# Mutations in a minibinder designed against a Ligilactobacillus BRCT domain-containing protein

The target was a BRCT domain-containing protein from Ligilactobacillus, of which the sequence used may represent one domain. The site consisted mainly of loops, together with parts of adjoining helices and a strand. The binder was a helical miniprotein of 94 residues.

Target sequence: MMMNSLKNQKVVFTGILQTLRREEAIEYAKKKGAIIQNFVTDQTDILVLAPKQLDIFGRDIRSRKQIKAEELISQGYEIKIISETDFLNLIDQNNN

Starting binder sequence: SKKKVKRVLKKIKKLEKKLDKKVDSLSPKKKKAFEKQKKIAKEYYDEQKSPALKLQALDDLASLIEAVMKYFFPEEYKKYAKTIDKLFKEIESN

A model of the two together, with the target as the first chain:
């Protein structure tokens, strides 16, 4: 389990979520205490990857947000890249 | 802002036209897949109610265009890489 809570986590989304509208996902994340950001920085905690609608030609096609996050991780920054499923699990948990 | 959304969309449409010329050289299956993903991204943009959310949808659309160009047309990508970089910086700016 990457983590148990979104509280005080700086969250960025990339891609088109399959289950929730972006506005709904943001609302649920904020209710759990997340801070929503529009782009990845060295202070980002979580990048939520939507299902592979943007990866129509292979697994190696990545958004700029994903590339930036992976570059920062390689430099030692603590950024977690999670799936939409992982995100849904986090917003379903009690906020402890 | 509404003005920033229109400006970014116009720049994305110009890149889309450049890419569309190259996509004709892909197999019909890959061309159809690209057109489907592009339609999904444009519908997603249309659904967003605020300029901020529209800009995020435009980020996703621009990412699709860049990824297809970079992966399938690397020499074409080199011609537009700086233009694409400036576009993403504009989307990210306040």
């Amino acid at each position: 389990m990457m983590m148990n809570s979104l509280k005080n986590q700086k969250v960025v989304f990339t891609g088109i979520l399959q289950t929730l509208r972006r506005e709904e996902a943001i609302e649920y994340a904020k209710k759990k205490g997340a801070i929503i950001q529009n782009f990845v920085t060295d202070q980002t905690d979580i990048l939520v990857l939507a299902p592979k609608q943007l990866d129509i030609f292979g697994r190696d096609i990545r958004s700029r947000k994903q590339i930036k996050a992976e570059e920062l991780i390689s430099q030692g920054y603590e950024i977690k890249i999670i799936s939409e499923t992982d995100f849904l699990n986090l917003i379903d948990q009690n906020n402890n | 802002s509404k003005k920033k959304v229109k400006r970014v969309l116009k720049k994305i449409k110009k890149l889309e036209k450049k890419l569309d010329k190259k996509v004709d050289s892909l197999s019909p299956k890959k061309k159809k897949a690209f057109e489907k993903q592009k339609k999904i991204a444009k519908e997603y943009y249309d659904e967003q109610k605020s300029p901020a959310l529209k800009l995020q949808a435009l980020d996703d659309l621009a990412s699709l265009i860049e990824a297809v160009m970079k992966y399938f047309f690397p020499e074409e990508y080199k011609k537009y890489a700086k233009t694409i970089d400036k576009l993403f910086k504009e989307i990210e700016s306040n």

All structures and binding outcomes were computed, and none was tested experimentally. Each mutant was made from and compared with the parent, meaning the best design at that point. Residues belong to the binder unless assigned to the target.

## E47K/Q56M

E47 in helix 2 had no persistent target contact, while Q56 in helix 3 hydrogen-bonded to the target's K65 and N38 backbone. Following E47K/Q56M, predicted binding was greatly reduced. K47 grazed target E23, and M56 lay against target N38 without either hydrogen bond. Uncompensated loss of these bonds may have contributed, as may the added positive charge near a basic site.

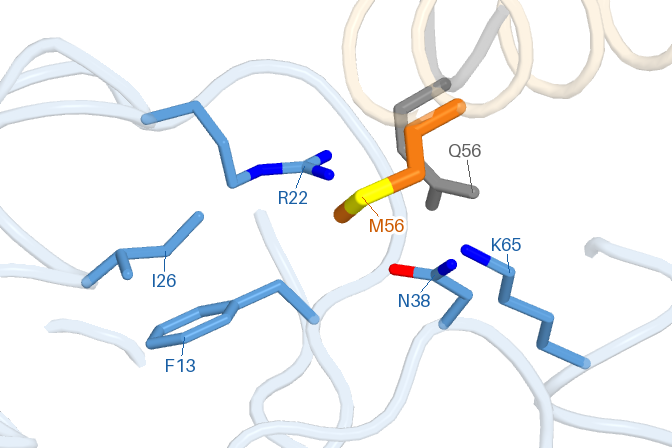
Q56M with target N38 and K65, showing the old side chain in gray, the new one in orange and target residues in blue. The close-ups each come from a single predicted structure, whose polar contacts are dashed; only those that persist from model to model count as bonds in the text.

## Y44L/S50R/E92R

Y44 in helix 2 touched target I16 and hydrogen-bonded to target R22. Loop residue S50 had no lasting partner, and E92 in helix 4 rested on target F39. In this variant, the modelled association was much weaker than in the parent. No reliable binding pose emerged, so the cause could not be traced to particular contacts.

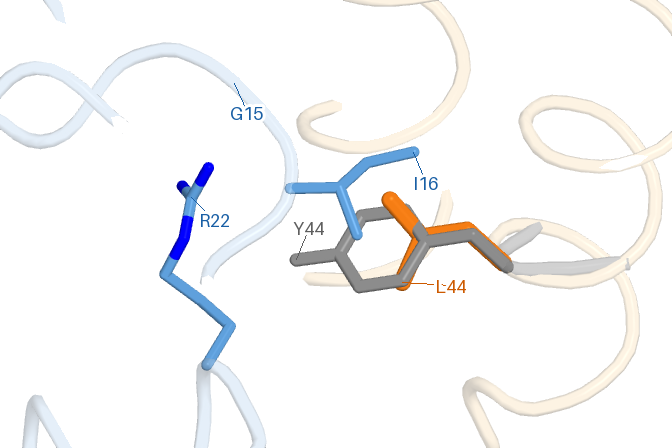
Y44L, superimposed on the parent's pose, with target G15, I16 and R22.

## E66Y/V68M

In helix 3, E66 formed a salt bridge with target R64, and V68 contacted target F57. E66Y/V68M was predicted to render the binder far less potent. Y66 lay against the target's R64 and I67, M68 still met target F57, and Y44 lost its hydrogen bond to target R22. Aromatic packing was probably a poor substitute for the charge pair.

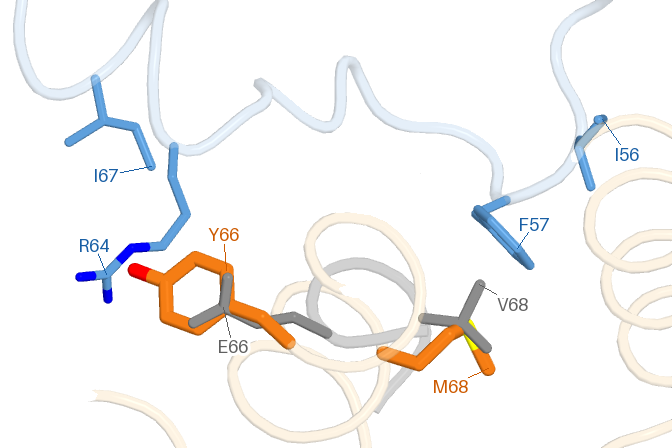
E66Y and V68M with target F57, R64 and I67.

## E47Y/E66G

E47 lacked a stable partner, whereas E66 paired with target R64. Once E47Y/E66G was introduced, the design became a much weaker binder in the prediction and could not be placed with confidence. Glycine removes the charge and tends to destabilize helices, but its effect was not separated from that of Y47.

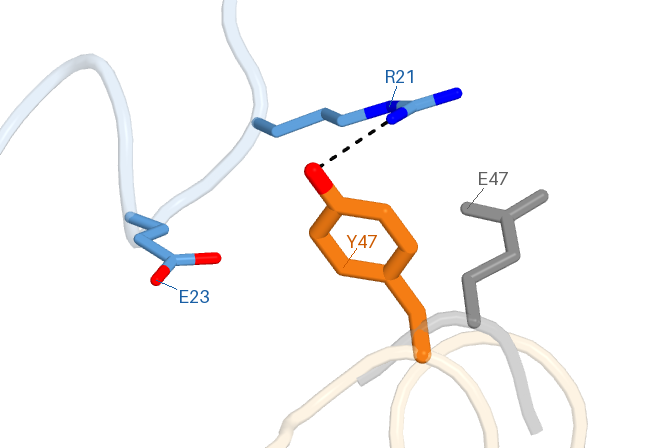
E47Y with target R21 and E23.

## D60E/F72Y

In helix 3, D60 hydrogen-bonded to the backbone of target G15 and formed a salt bridge with target R22, while F72 touched target F57. Following D60E/F72Y, predicted binding was essentially unaltered, and the parent was retained. Both new residues reproduced the old contacts, suggesting that these positions tolerated a longer acid and a similar ring.

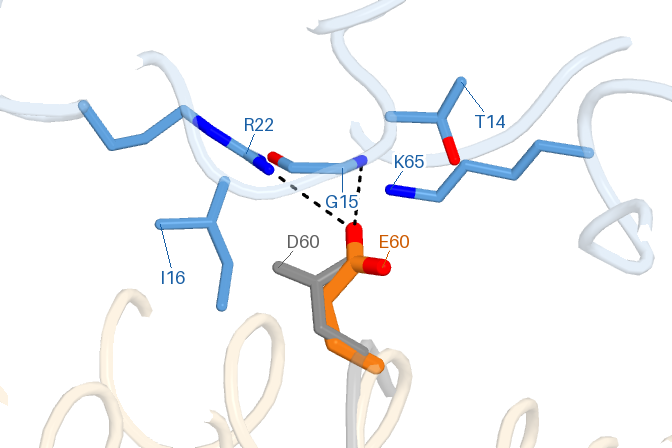
D60E with target G15, R22 and K65.

## L19A/K30E/Y44L

L19 in helix 1 made no regular contact, K30 in helix 2 brushed target F57, and Y44 engaged the target's I16 and R22. In this variant, computed binding was far weaker than in the parent. A19 remained unengaged, E30 brushed target I56, and L44 touched target R22 without a hydrogen bond. Q56 also lost its bond to target K65. The loss of polar contacts was a plausible cause, although Y44L was never tested alone.

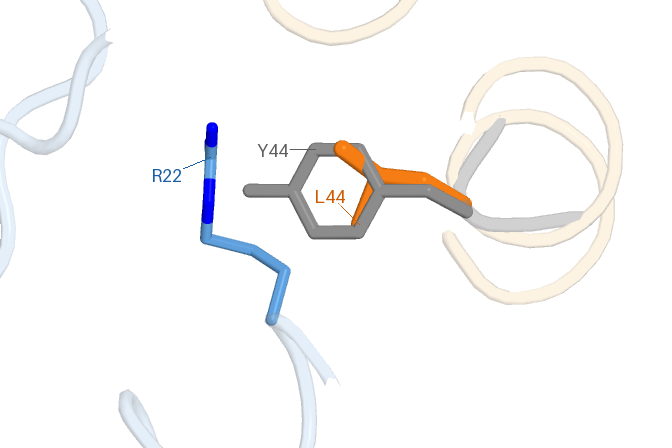
Y44L with target R22, the parent binder being superimposed on the mutant's pose.

## K30M/F88L

K30 made marginal contact with target F57, and F88 in helix 4 lay against target R64. K30M/F88L was predicted to make the binder much less potent. No dependable pose was obtained. Leucine may have supported the arginine less well than a flat ring, but this remained conjecture.

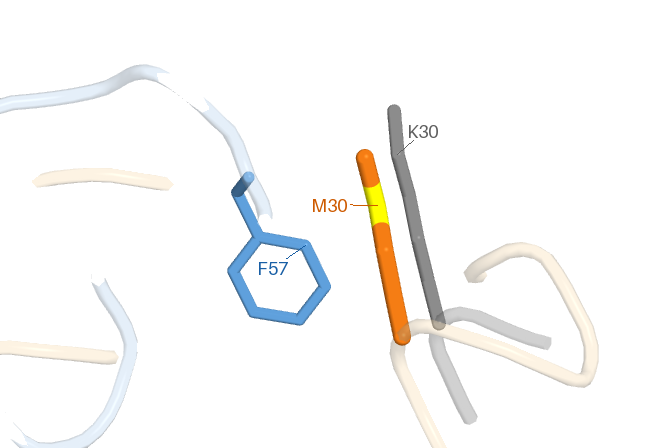
K30M with target F57.

## L53N/S63D

Loop residue L53 lay against target E23, and binder S63 in helix 3 touched the target's own S63. With L53N/S63D introduced, the design became a tighter predicted binder and was adopted as the parent. N53 only grazed target I26, while D63 kept the serine contact and added a hydrogen bond to the backbone of target R64. Both that bond and the removal of a hydrophobic group from beside a glutamate may have helped.

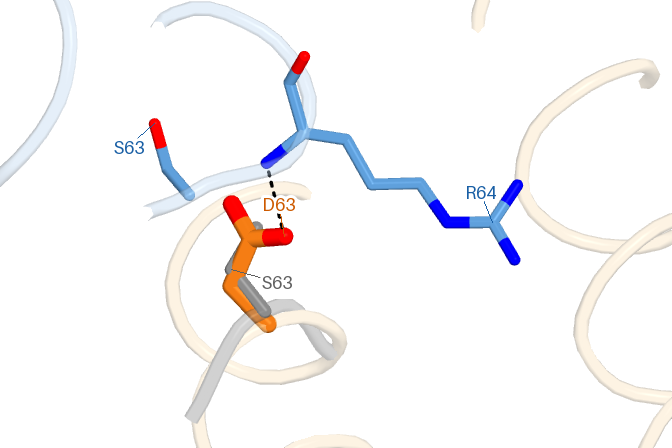
Binder mutation S63D with target S63 and R64.

## E47G/N53Y/E92D

In the new parent, E47 formed a salt bridge with target R21, N53 grazed target I26, and E92 rested on target F39. Following E47G/N53Y/E92D, modelled binding was reduced. Y53 packed against target I26, but the salt bridge disappeared, and both D92 and I91 drew away from target F39. These losses probably outweighed the new packing.

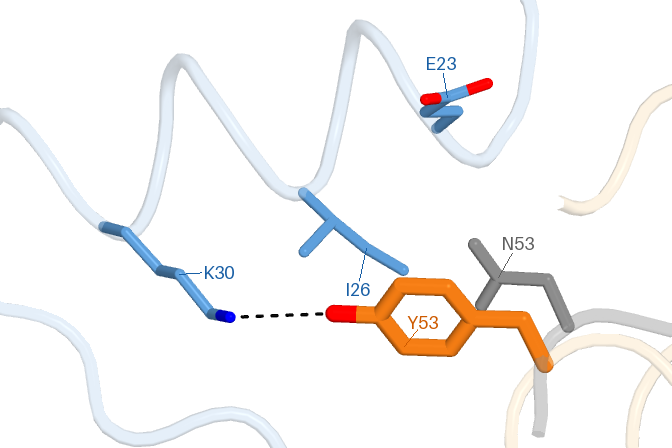
N53Y with target E23, I26 and K30.

## D63Q/Y71M

D63 engaged the target's S63 and R64 backbone, and Y71 in helix 3 lay against its F57 and R59. In this variant, the predicted interaction was much weaker than in the parent. Q63 preserved the hydrogen bond, and M71 kept the old partners while adding target I61. The contacts did not explain the result, though the lost charge or ring may have mattered.

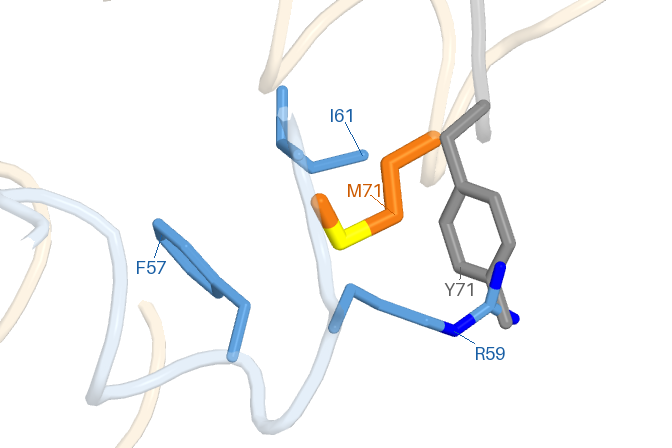
Y71M with target F57, R59 and I61.

## A67L/F88G

A67 in helix 3 touched target I61, and F88 supported target R64. A67L/F88G was expected from the model to leave the binder far less potent. Its placement on the target was uncertain. Removing the ring could have weakened both helix 4 and the arginine contact, and leucine may have crowded the interface.

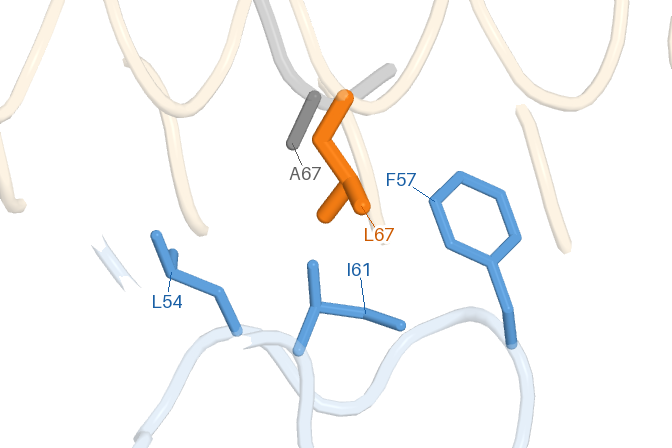
A67L with target L54, F57 and I61.

## Y44E/E92R

Y44 contacted the target's I16 and R22, hydrogen-bonding to the latter, and E92 touched target F39. Once Y44E/E92R was introduced, predicted binding became neither appreciably tighter nor weaker, and the parent was kept. E44 formed a salt bridge with target R22, and R92 still rested on target F39. One polar partner for the arginine apparently replaced another, while packing at position 92 survived charge reversal.

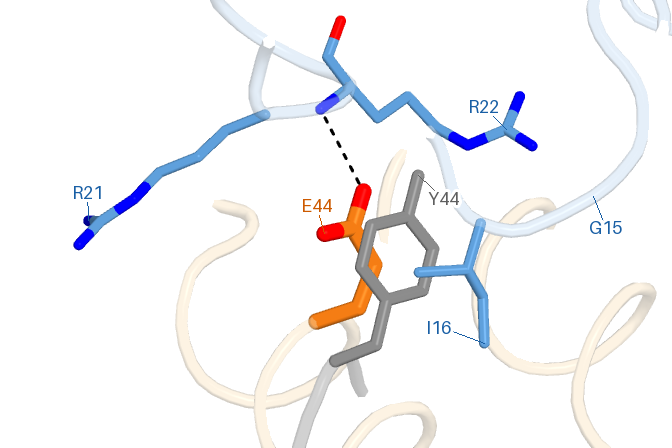
Y44E with target I16, R21 and R22.

## Q56L/A67V

Q56 hydrogen-bonded to the target's K65 and N38 backbone, and A67 met target I61. Following Q56L/A67V, computed binding fell sharply. L56 touched target N38 with neither bond, V67 remained against target I61, and E47 lost its salt bridge to target R21. Leucine seemed to give up polar contacts without gaining new packing, and the bulkier valine may have added a cost.

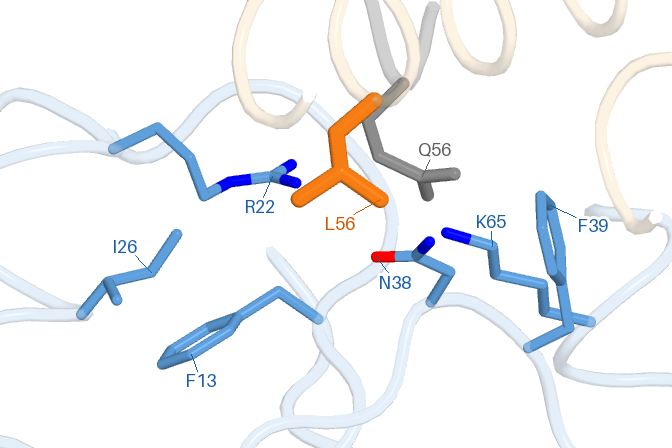
Q56L with target F13, N38 and K65.

## S50Y/Q56H

S50 had no regular partner, while Q56 linked the target's N38 and K65. In this variant, predicted affinity was far lower than in the parent. Y50 skimmed target E23. H56 hydrogen-bonded to the target's R22 and K65 but left its N38, and D60 no longer packed against target G15. Hydrogen bonding at position 56 thus appeared insufficient by itself to preserve the fit.

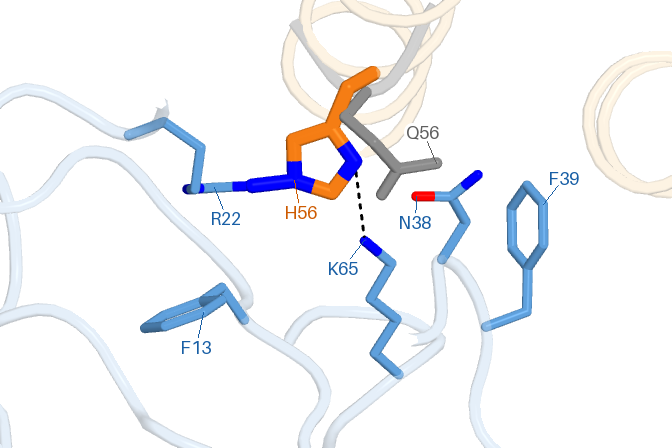
Q56H with target R22, N38 and K65.

## S50T/A67L

S50 was unengaged, and A67 sat against target I61. S50T/A67L was predicted to render the binder less potent. T50 found no partner, whereas L67 reached the target's F57 as well as its I61. The added contact did not account for the decline, but every mutant enlarging A67 fared poorly, suggesting limited room there.

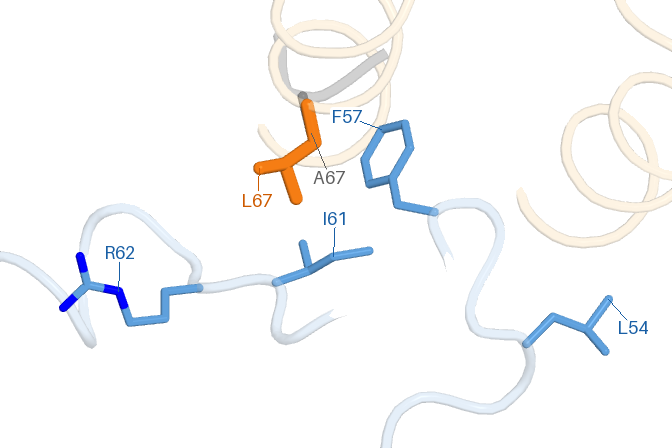
A67L with target L54, F57, I61 and R62.

## Q48S/N53K/E92I

Q48 in helix 2 skimmed target E23, N53 skimmed target I26, and E92 rested on target F39. With these mutations introduced, the design became a weaker binder in the model. S48 had no lasting contact, I92 stayed on target F39, and D60 lost its packing against target G15. K53 formed a salt bridge with target E23 but also approached target K30, where repulsion may have offset the gain.

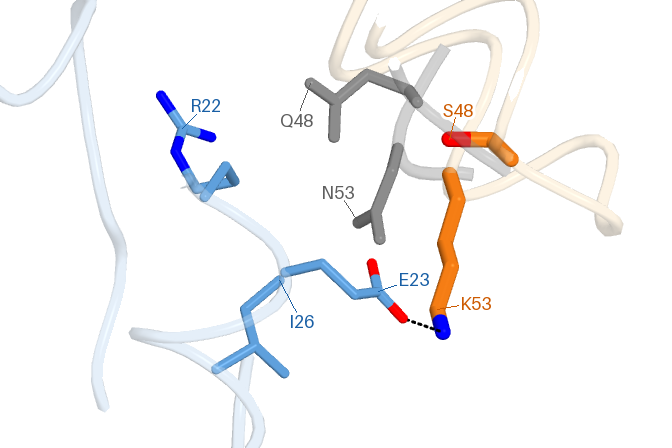
N53K and Q48S with target R22, E23 and I26.

## Q48L/Y71F

Q48 lightly touched target E23, and Y71 lay against the target's F57 and R59. Following Q48L/Y71F, predicted binding was enhanced, and this mutant became the parent. L48 made no persistent contact, while F71 met the target's I56 and R59. E43 gained contact with target I16, E47 switched its salt bridge from target R21 to target R22, and Q56 lost its bond to the backbone of target N38. The benefit may have come from a less polar ring on a largely hydrophobic loop, or from this wider adjustment.

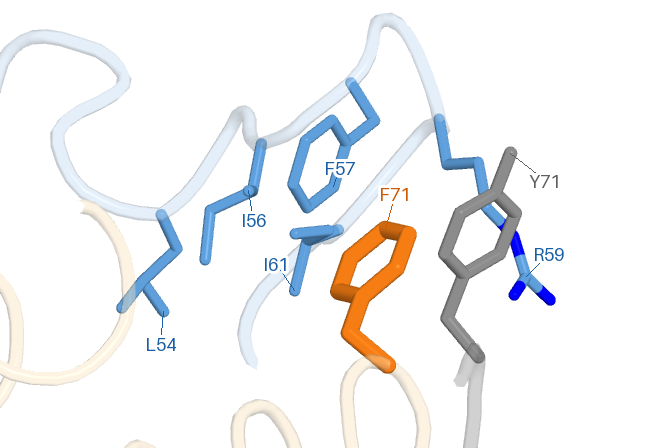
Y71F with target I56, F57 and R59.

## I40V/Q56M/A57V

I40 in helix 2 touched target Q53, and A57 in helix 3 grazed target R22. Q56 now lay against the target's R22 and N38, hydrogen-bonding to its N38 and Q37 backbone. In this variant, the modelled association was stronger than in the parent, and all three mutations were carried forward.

V40 made only glancing contacts, and V57 packed against target R22. M56 settled among the target's F13, I26 and N38, with a backbone hydrogen bond to target K65. In E47K/Q56M, the same methionine had packed only against target N38. Its value therefore probably depended on a context that let it reach the hydrophobic patch.

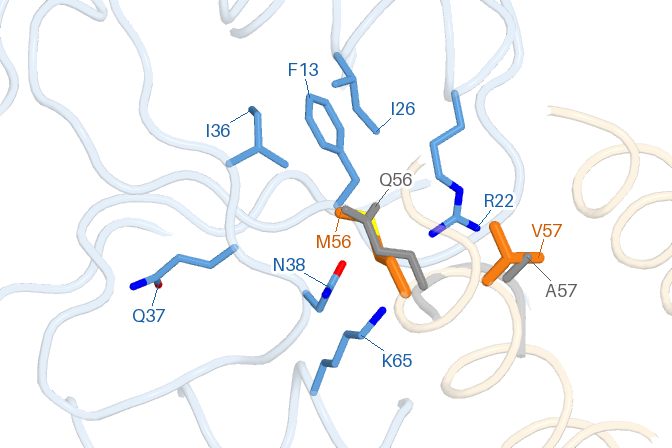
Q56M and A57V with target F13, R22, I26, N38 and K65.

## L55Y/F88S

L55 in helix 3 rested on target F39, and F88 on target R64. L55Y/F88S was predicted to make the binder less potent. Y55 lay against target N38 instead, and S88 hydrogen-bonded to target R64. The new contacts apparently did not compensate for the original packing.

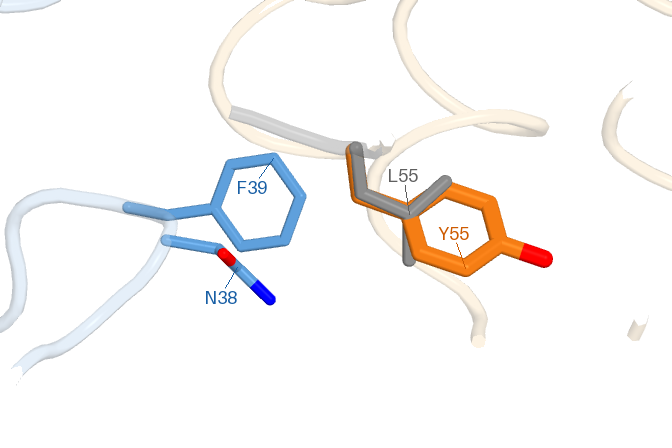
L55Y with target N38 and F39.

## I40V/Q48L/L53N/Q56M/A57V/S63D/Y71F

The best design overall combined L53N/S63D, Q48L/Y71F and I40V/Q56M/A57V. It was predicted to bind far better than the starting design, and its interface was modelled with confidence.

Final binder sequence: SKKKVKRVLKKIKKLEKKLDKKVDSLSPKKKKAFEKQKKVAKEYYDELKSPANKLMVLDDLADLIEAVMKFFFPEEYKKYAKTIDKLFKEIESN

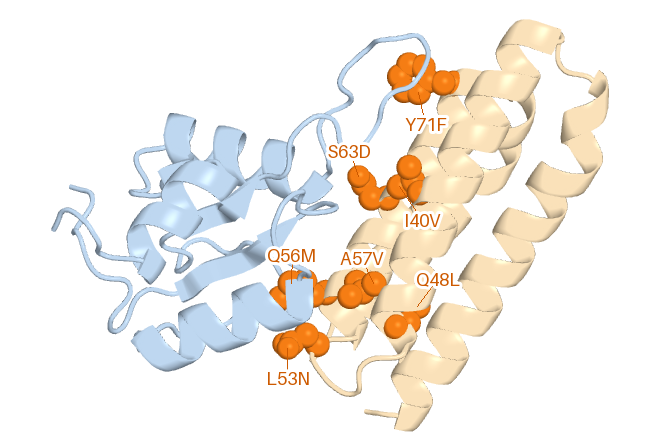
The final complex, with the target in pale blue, the binder in pale orange and side chains that differ from the start as orange spheres.

## What the predictions favored at this site

The predictions favored acidic side chains facing the target's basic residues. E47 and D60 paired with target R22, D59 and D60 with target K65, and E66 and D85 with target R64. D60 and D63 also accepted hydrogen bonds from the target backbone. Glutamate was tolerated at positions 44 and 60.

Nonpolar packing was favored around these charge pairs. M56 reached the target's F13 and I26, V57 met its R22, Y44 covered its I16, and L55 and I91 met its F39. The rings of F71 and F72 lay on the loop around target I56, and that of F88 supported target R64.

The predictions argued against enlarging A67, removing the acids at positions 47, 63 or 66, replacing the rings at 71 or 88 with nonaromatic residues, and placing leucine at 44. At position 56, replacing glutamine was favored only when methionine gained the hydrophobic patch. Because every mutant carried several mutations, these preferences remained inferences about individual positions.